The starting design is an antibody Fv whose heavy and light chains both rest on strands and adjoining loops of the target, the sulfur carrier subunit of molybdopterin synthase from Bacteroidota.

Target sequence: MKYGINLFGITKEIIGNTYIEIEMEDKTSAEQLLERLKNDYPKLKAIKSLLLAVNSEYAEKDLVIHFRDEIALIPPVSGG

Starting design: VH: QVQLQESGPGLVKPSETLSLTCTVSGFSVKGQWLHWVRQAPGKGLEWLGVILSYGNTTYNTPFTSRLTISVDTSKNQFSLKLSSVTAADTAVYYCARQVDAPFAHWGQGTLVTVSS VL: EIVLTQSPDFQSVTPKEKVTITCRASQSINYALHWYQQKPDQSPKLLIKHADELESGIPSRFSGSGSGTDFTLTINSLEAEDAATYYCQQSLIIPRTFGQGTKLEIK

Here is the predicted structure of the unmutated complex.
Amino acid sequence: MKYGINLFGITKEIIGNTYIEIEMEDKTSAEQLLERLKNDYPKLKAIKSLLLAVNSEYAEKDLVIHFRDEIALIPPVSGG
Amino acid sequence: QVQLQESGPGLVKPSETLSLTCTVSGFSVKGQWLHWVRQAPGKGLEWLGVILSYGNTTYNTPFTSRLTISVDTSKNQFSLKLSSVTAADTAVYYCARQVDAPFAHWGQGTLVTVSS
Amino acid sequence: EIVLTQSPDFQSVTPKEKVTITCRASQSINYALHWYQQKPDQSPKLLIKHADELESGIPSRFSGSGSGTDFTLTINSLEAEDAATYYCQQSLIIPRTFGQGTKLEIK
């Protein structure tokens, strides 16, 4: 499954794009996707309180992400 | 009952700052993805930008140097400031709420004319 | 940026006809395509979400189809009140983008 992720704030600079696609298995959870992103882009680990939003709501760790979901990677505003 | 309502001056002089407020009822602006869209007379819809629940913003490329979107959770409002306006900024301005993915709720729109 | 191109720009139509409007995306947007109706001096109204899902309260004569890059809005048996401008909009990527619009007029 290909998951598209919109990037905000400093995550755009760390990843070098405003939008990326990640190949993951079906029934991927929000926590699994966030962990994959941190493994692929280790500088993300320095961001305190980095969150995923799914369909414009912050995702619980165990939320299963579906093919049609809009996904955003959201850093804290003040810590950017 | 969800409502969004734009307010602000209908006439702005060139080189000044266009300032609009969207007042929201039926939901809290907190935790929402809130957008501004405009439409020049006789033209199509042009997306301006979005503010996310904790103040993260992204603006459409032509507006990055002139546009500021902000939110006031205590008043349940979000706002638009567009600096250094010209006649090309004459448009109907809409605020909109993203629900799921589409813009499910729109304000009625307010015409802003840029003229001497 | 994803460019959405609608066709036609304008169509003069007779009531009871079937009307088809297309939207082509410059890259695949999966199902992240939505349709809006805008009547003169009104704000846009959501008709179809996620390519093919009818919004609550919208008449069943409206339908949507497509995925990837090619999408269609269909009005089956046009009514006089359907005279409006129709826009497609993509929600895969920020910035959001709209098609240039398709204006329907009644003959």

All structures here are predicted, and every verdict on binding is computed from them rather than measured. Residues are numbered sequentially along each chain, without an antibody numbering scheme.

Heavy W33, L52 and N56 and light I94 gather around the ring of target F8. Target E70 takes a hydrogen bond from heavy Q98 and a salt bridge from light R96. Heavy S53 and Y54 meet target Y58, light L92 and I93 lie against target Y19, and light Y31 and E53 engage target R68.

The first variant carries heavy L52V, in CDR-H2, and as a result predicted affinity increases. Leucine touches target F8 and I74, whereas the shorter valine keeps only F8, and nearby heavy N56 gains packing against target P75. The smaller, branched side chain may let the loop settle more comfortably. This variant becomes the best design so far, and the mutation is carried forward.

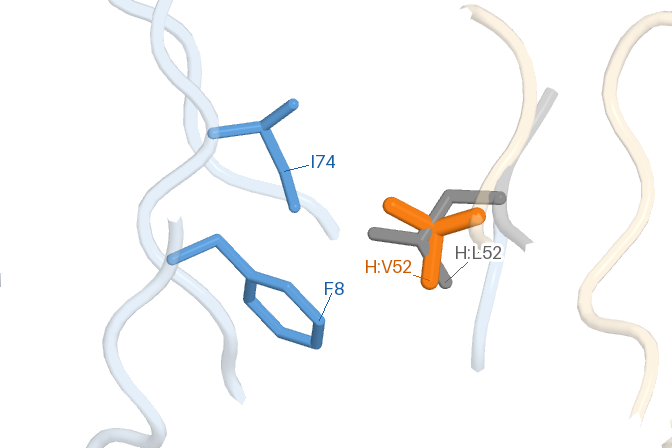
Heavy L52V beside target F8 and I74, with the old side chain in gray, the new one in orange and target residues in blue. In every panel, a dashed line is a polar contact in that particular model; a bond that most other predictions lack is treated as absent in the text.

The modelled interaction of the light S91N variant loses strength against the best design so far. Serine and asparagine alike only graze target E70 from this CDR-L3 position. Elsewhere, target S56 loses its hydrogen bond with the backbone of heavy D100 and gains one with heavy Q98. The larger side chain may disturb the neighbouring CDR-H3 while adding nothing itself. Serine stays.

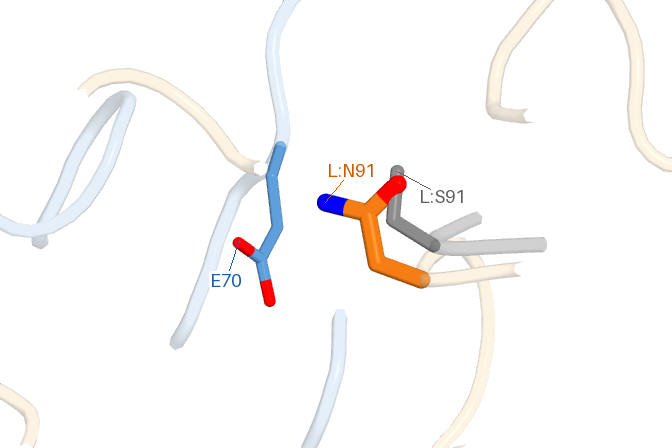
Light S91N shown with target E70.

For heavy Q98N, in CDR-H3, the predicted effect on binding is strongly unfavorable. Glutamine makes a hydrogen bond to target E70, but with asparagine the complex cannot be placed with confidence, so there are no new contacts to read. Asparagine has the same amide on a chain one carbon shorter, which suggests that reach is essential here. Glutamine is kept.

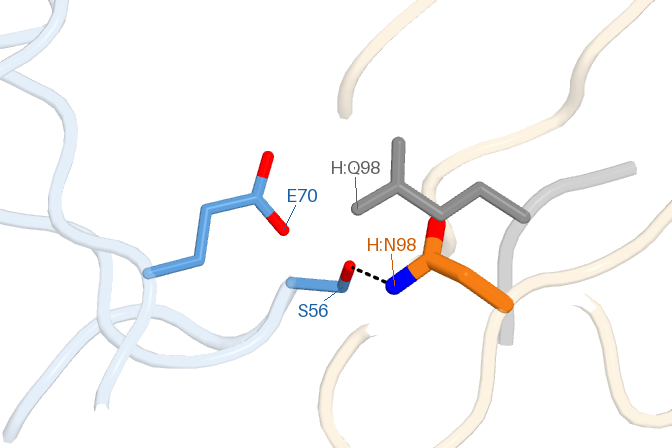
Heavy Q98N shown with target S56 and E70.

The thing to know about light Y31R is that it weakens the predicted interaction with the target. This CDR-L1 tyrosine lies against target F67 and R68, while arginine finds no lasting contact, and heavy Q98 picks up a hydrogen bond to target S56. A plausible cause of the loss is the positive charge now placed near target R68. The mutation is dropped.

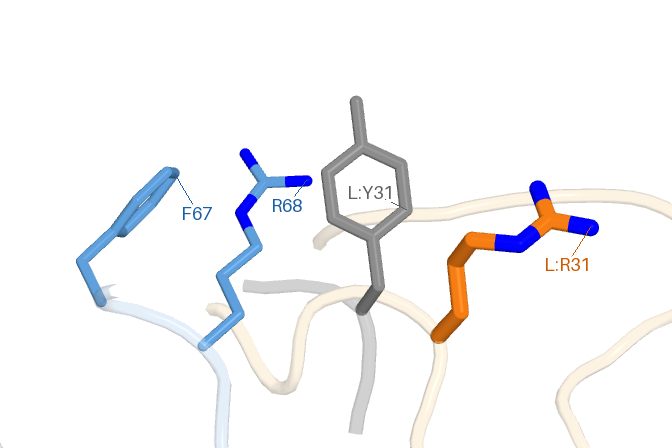
Light Y31R beside target F67 and R68.

With heavy N56V, in CDR-H2, predicted affinity roughly holds. Asparagine packs against target F8 and P75 and hydrogen bonds to the P75 backbone. Valine cannot make that side-chain bond, but it touches target F8, I74 and V77, and heavy V52 also reaches target I74. Added hydrophobic contact seems to balance the lost polar one. With no clear gain, asparagine remains.

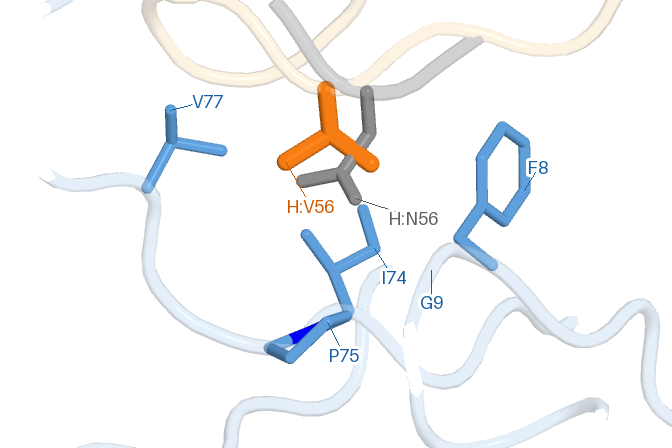
Heavy N56V among target F8, G9, I74, P75 and V77.

The interaction made by the heavy D100L variant is computed to be weaker than that of the best design so far. Both residues make the same hydrogen bond from the CDR-H3 backbone to target S56, so the contacts do not explain the loss. Leucine may simply be a poor match for polar surroundings. Aspartate is retained.

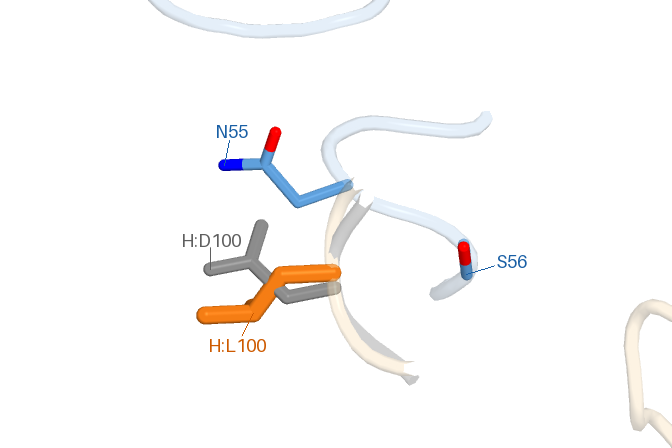
Heavy D100L beside target N55 and S56.

Heavy W33Y, in CDR-H1, has a highly unfavorable effect on modelled binding. Tryptophan spans target F8, S56, E70 and A72, and the tyrosine variant yields no reliable bound arrangement. Although both side chains are aromatic, a single ring probably cannot cover the surface that the broad, fused indole does. Tryptophan stays.

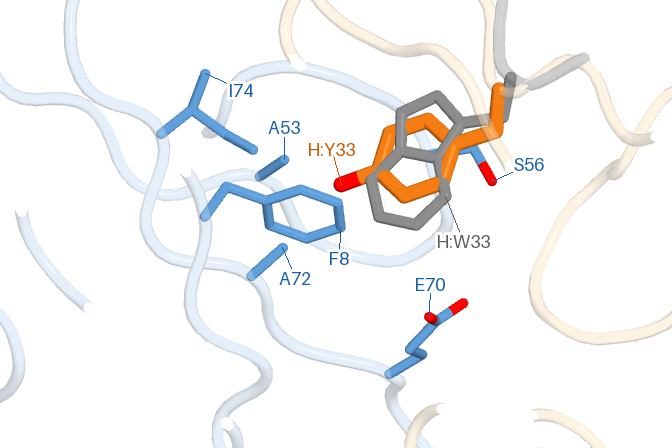
Heavy W33Y shown with target F8, A53, S56, E70, A72 and I74.

The point about light I94A is that it greatly weakens the predicted interaction. This CDR-L3 isoleucine presses against target N6 and F8, and its backbone hydrogen bonds to N6. With alanine, the position of the antibody on the target becomes uncertain. Alanine has the same backbone groups to offer, so the likely cost is the missing hydrophobic bulk beside target F8. Isoleucine is kept.

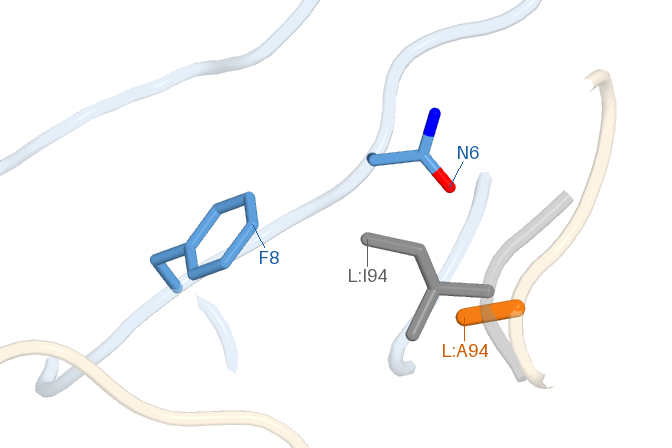
Light I94A shown with target N6 and F8.

As a result of light I93V, one position earlier in that loop, expected affinity decreases. Valine still rests on target Y19, and light L92 gains contact with the same ring, while heavy S53 loses its hydrogen bond to target Y58. Removing one carbon may shift how the whole Fv sits, though the local contacts give no clear reason. The mutation is set aside.

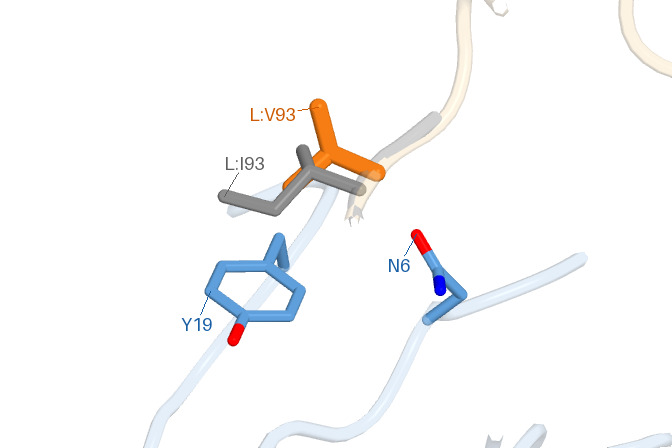
Light I93V beside target N6 and Y19.

The modelled interaction of the heavy S53P variant gains a great deal of strength over the best design so far. Serine hydrogen bonds to target Y58, whereas proline nestles against target L51 and I74. The change spreads: heavy W33 and V52 both gain contact with target I74, and heavy Y54 gains a hydrogen bond to the backbone of target S49, although heavy N56 gives up its packing against target P75.

Proline offers a nonpolar ring and restricts the backbone, so it may both suit this hydrophobic patch and hold CDR-H2 in a shape that helps its neighbours. The best design so far now carries heavy L52V and S53P.

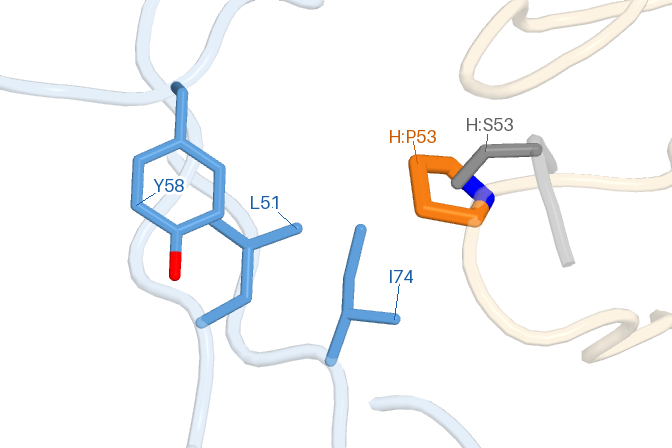
Heavy S53P among target L51, Y58 and I74.

Next door, heavy Y54Q is predicted to be very unfavorable for binding. Tyrosine now lies along target I74, P75 and P76 while bonding to the S49 backbone. Glutamine hydrogen bonds to the backbones of target S49, I74 and P75 and touches L51 and P76. Heavy N56 trades packing against target I74 for P75, heavy P53 loses target L51, and heavy W33 loses target E70. Extra hydrogen bonds, which must compete with water, apparently do not replace an aromatic ring on a nonpolar surface. Tyrosine remains.

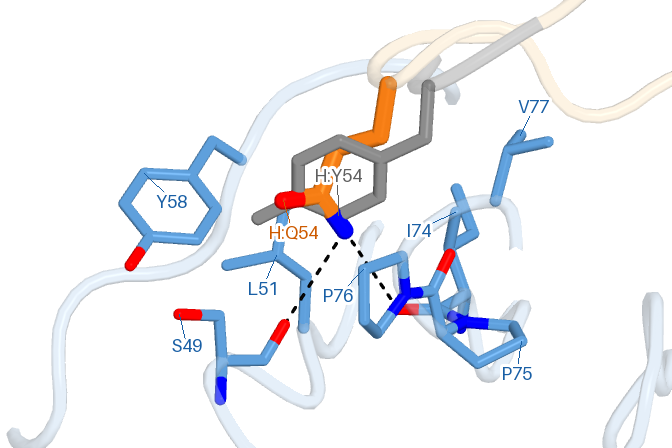
Heavy Y54Q among target S49, L51, Y58, I74, P75, P76 and V77.

What to know about light Y31A is that it leaves the predicted interaction essentially alone. The tyrosine's packing against target F67 and R68 disappears, and alanine only brushes R68. The ring therefore seems to contribute little, which supports the idea that the earlier loss with arginine comes from arginine itself. A visible contact need not be an important one. The best design so far keeps its tyrosine.

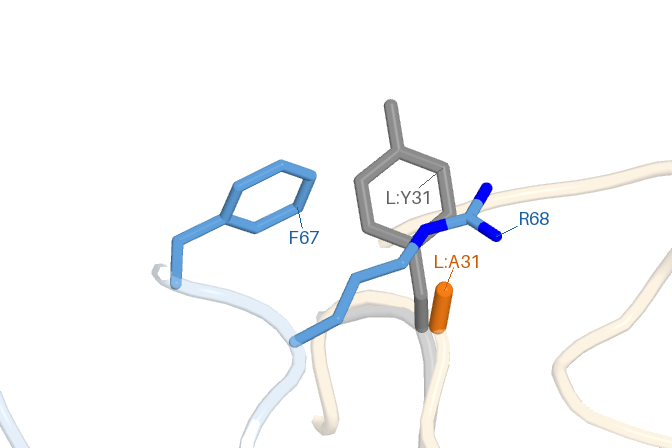
Light Y31A beside target F67 and R68.

After light Y31F, computed affinity holds about level. Phenylalanine lies against target F67 and R68 just as tyrosine does, lacking only the hydroxyl. That group appears dispensable, as one would expect where even alanine is tolerated. This mutation is not carried forward.

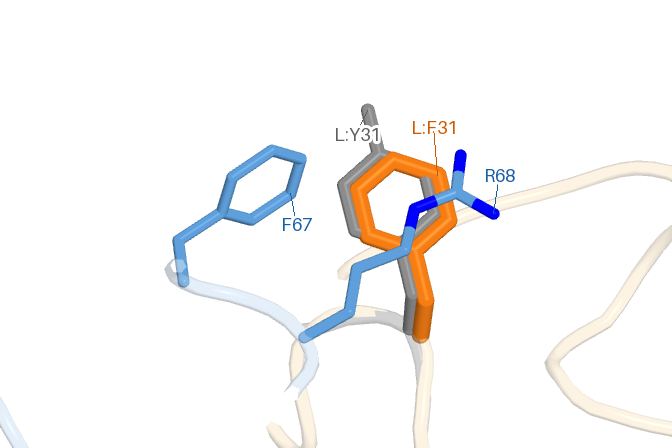
Light Y31F beside target F67 and R68.

The light S91K variant makes a weaker predicted interaction than the best design so far. Serine hardly reaches target E70, while lysine packs against it without forming a salt bridge, and heavy W33 loses its own contact with that glutamate. Opposite charges alone evidently do not guarantee a gain. Since asparagine also fares worse here, the position probably has room only for a small residue, and serine stays.

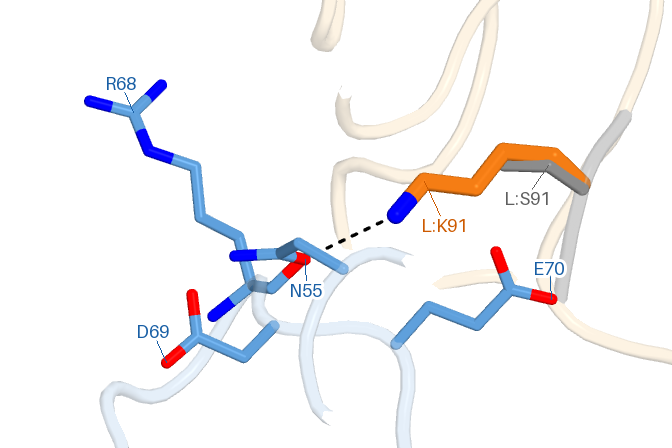
Light S91K among target N55, R68, D69 and E70.

The computed effect of heavy Y54G on binding is sharply unfavorable. Glycine gives up the tyrosine's hydrogen bond to the target S49 backbone and its packing along target I74, P75 and P76, and merely skims Y58 and V77. Heavy P53 leaves target L51 and I74 and bonds through its backbone to target Y58, while heavy W33 loses target I74 and gains a hydrogen bond to the target S56 backbone. Taken with the glutamine variant, this suggests that the ring helps seat the whole loop on the hydrophobic patch. Tyrosine is kept.

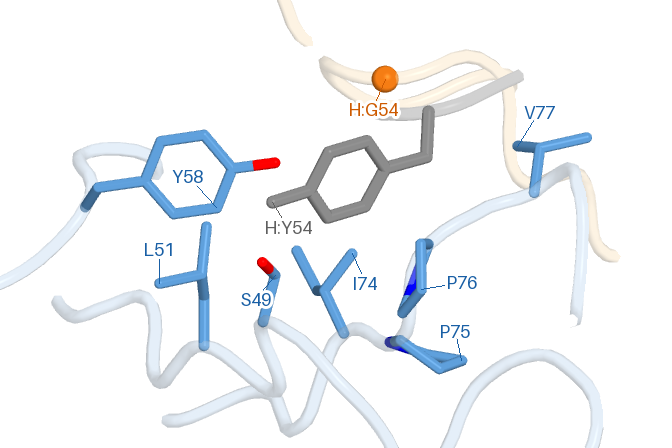
Heavy Y54G among target S49, L51, Y58, I74, P75, P76 and V77.

The thing to note about heavy T58F, in CDR-H2, is that it weakens the modelled interaction. Threonine makes only glancing contact with target F8 and K12. Phenylalanine packs against target F8 and T18, and heavy Y54 gains target L51, but the backbone of light H50 loses a hydrogen bond to target R68. The bulky ring may nudge the Fv so that a local gain costs more elsewhere. Threonine remains.

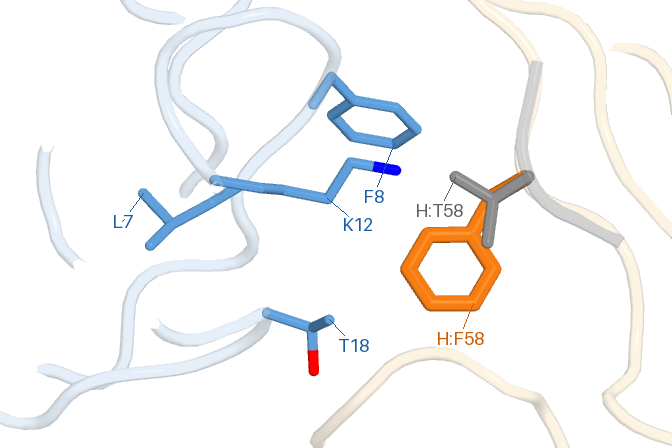
Heavy T58F among target L7, F8, K12 and T18.

As a result of heavy A101S, in CDR-H3, predicted affinity increases. Alanine scarcely meets target E70, whereas serine hydrogen bonds to it, joining heavy Q98 and light R96 around the same glutamate. Light I94 loses its packing against target N6, apparently a smaller cost. A hydroxyl is a good donor to a carboxylate and adds little bulk, which probably explains the gain. The mutation joins heavy L52V and S53P in the best design so far.

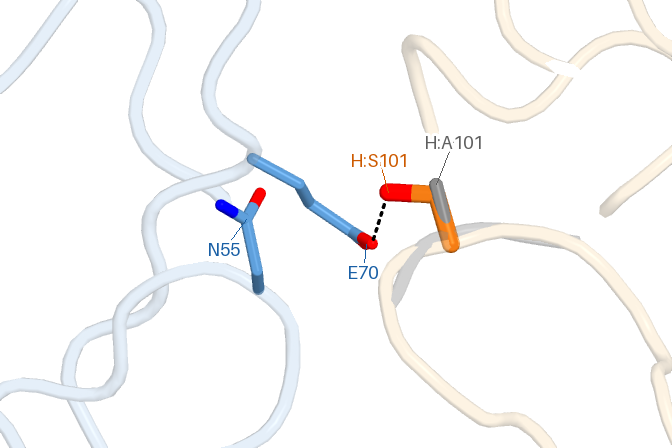
Heavy A101S beside target N55 and E70.

The interaction made by the heavy D100E variant keeps about the same predicted strength as the best design so far. Glutamate, like aspartate, rests against target N55 and bonds through its backbone to target S56. Set beside the loss with leucine, this suggests that polar or acidic character matters more here than exact length. Aspartate is retained.

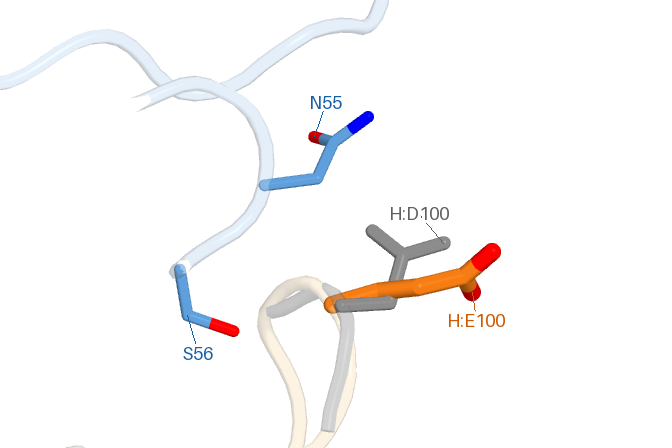
Heavy D100E beside target N55 and S56.

The best design overall carries heavy L52V, S53P and A101S, with the light chain unchanged. It is predicted to bind far better than the starting design, and its interface is modelled with confidence.

Final design: VH: QVQLQESGPGLVKPSETLSLTCTVSGFSVKGQWLHWVRQAPGKGLEWLGVIVPYGNTTYNTPFTSRLTISVDTSKNQFSLKLSSVTAADTAVYYCARQVDSPFAHWGQGTLVTVSS VL: EIVLTQSPDFQSVTPKEKVTITCRASQSINYALHWYQQKPDQSPKLLIKHADELESGIPSRFSGSGSGTDFTLTINSLEAEDAATYYCQQSLIIPRTFGQGTKLEIK

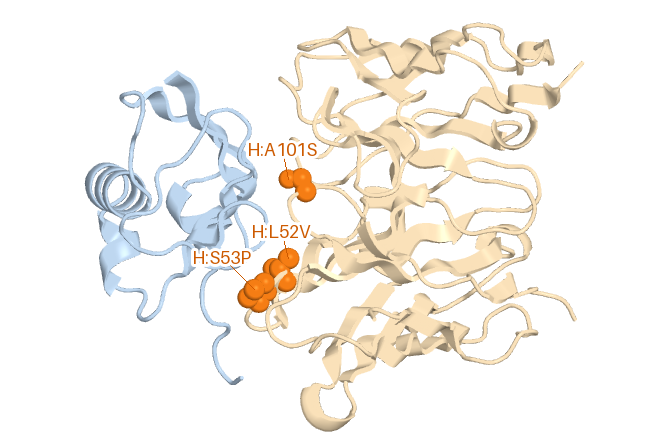
The whole final complex, with the target in pale blue, the binder in pale orange and the side chains that differ from the start as orange spheres.

Against this target, the predictions favor close nonpolar packing over target F8, L51, I74, P75 and P76. That calls for a broad tryptophan at heavy 33, a compact valine at heavy 52, proline at heavy 53, a tyrosine at heavy 54 that also bonds to the target S49 backbone, and the bulk of isoleucine at light 94. Isoleucine is also preferred to valine at light 93, against target Y19.

The predictions also favor well-placed polar partners for target E70: a glutamine long enough to reach from heavy 98 and a small hydroxyl at heavy 101. Salt bridges from light R96 to target E70 and from light D52 and E53 to target R68 accompany these, though no variant tests them. There is more freedom at light 31, which accepts alanine or phenylalanine, at heavy 56, which accepts valine, and at heavy 100, which accepts either acidic residue.

The changes to avoid most, by these predictions, are those that shrink heavy W33, Y54 or Q98 or light I94. Larger residues at light 91, a bulky ring at heavy 58, leucine at heavy 100 and arginine at light 31, near target R68, are disfavored as well.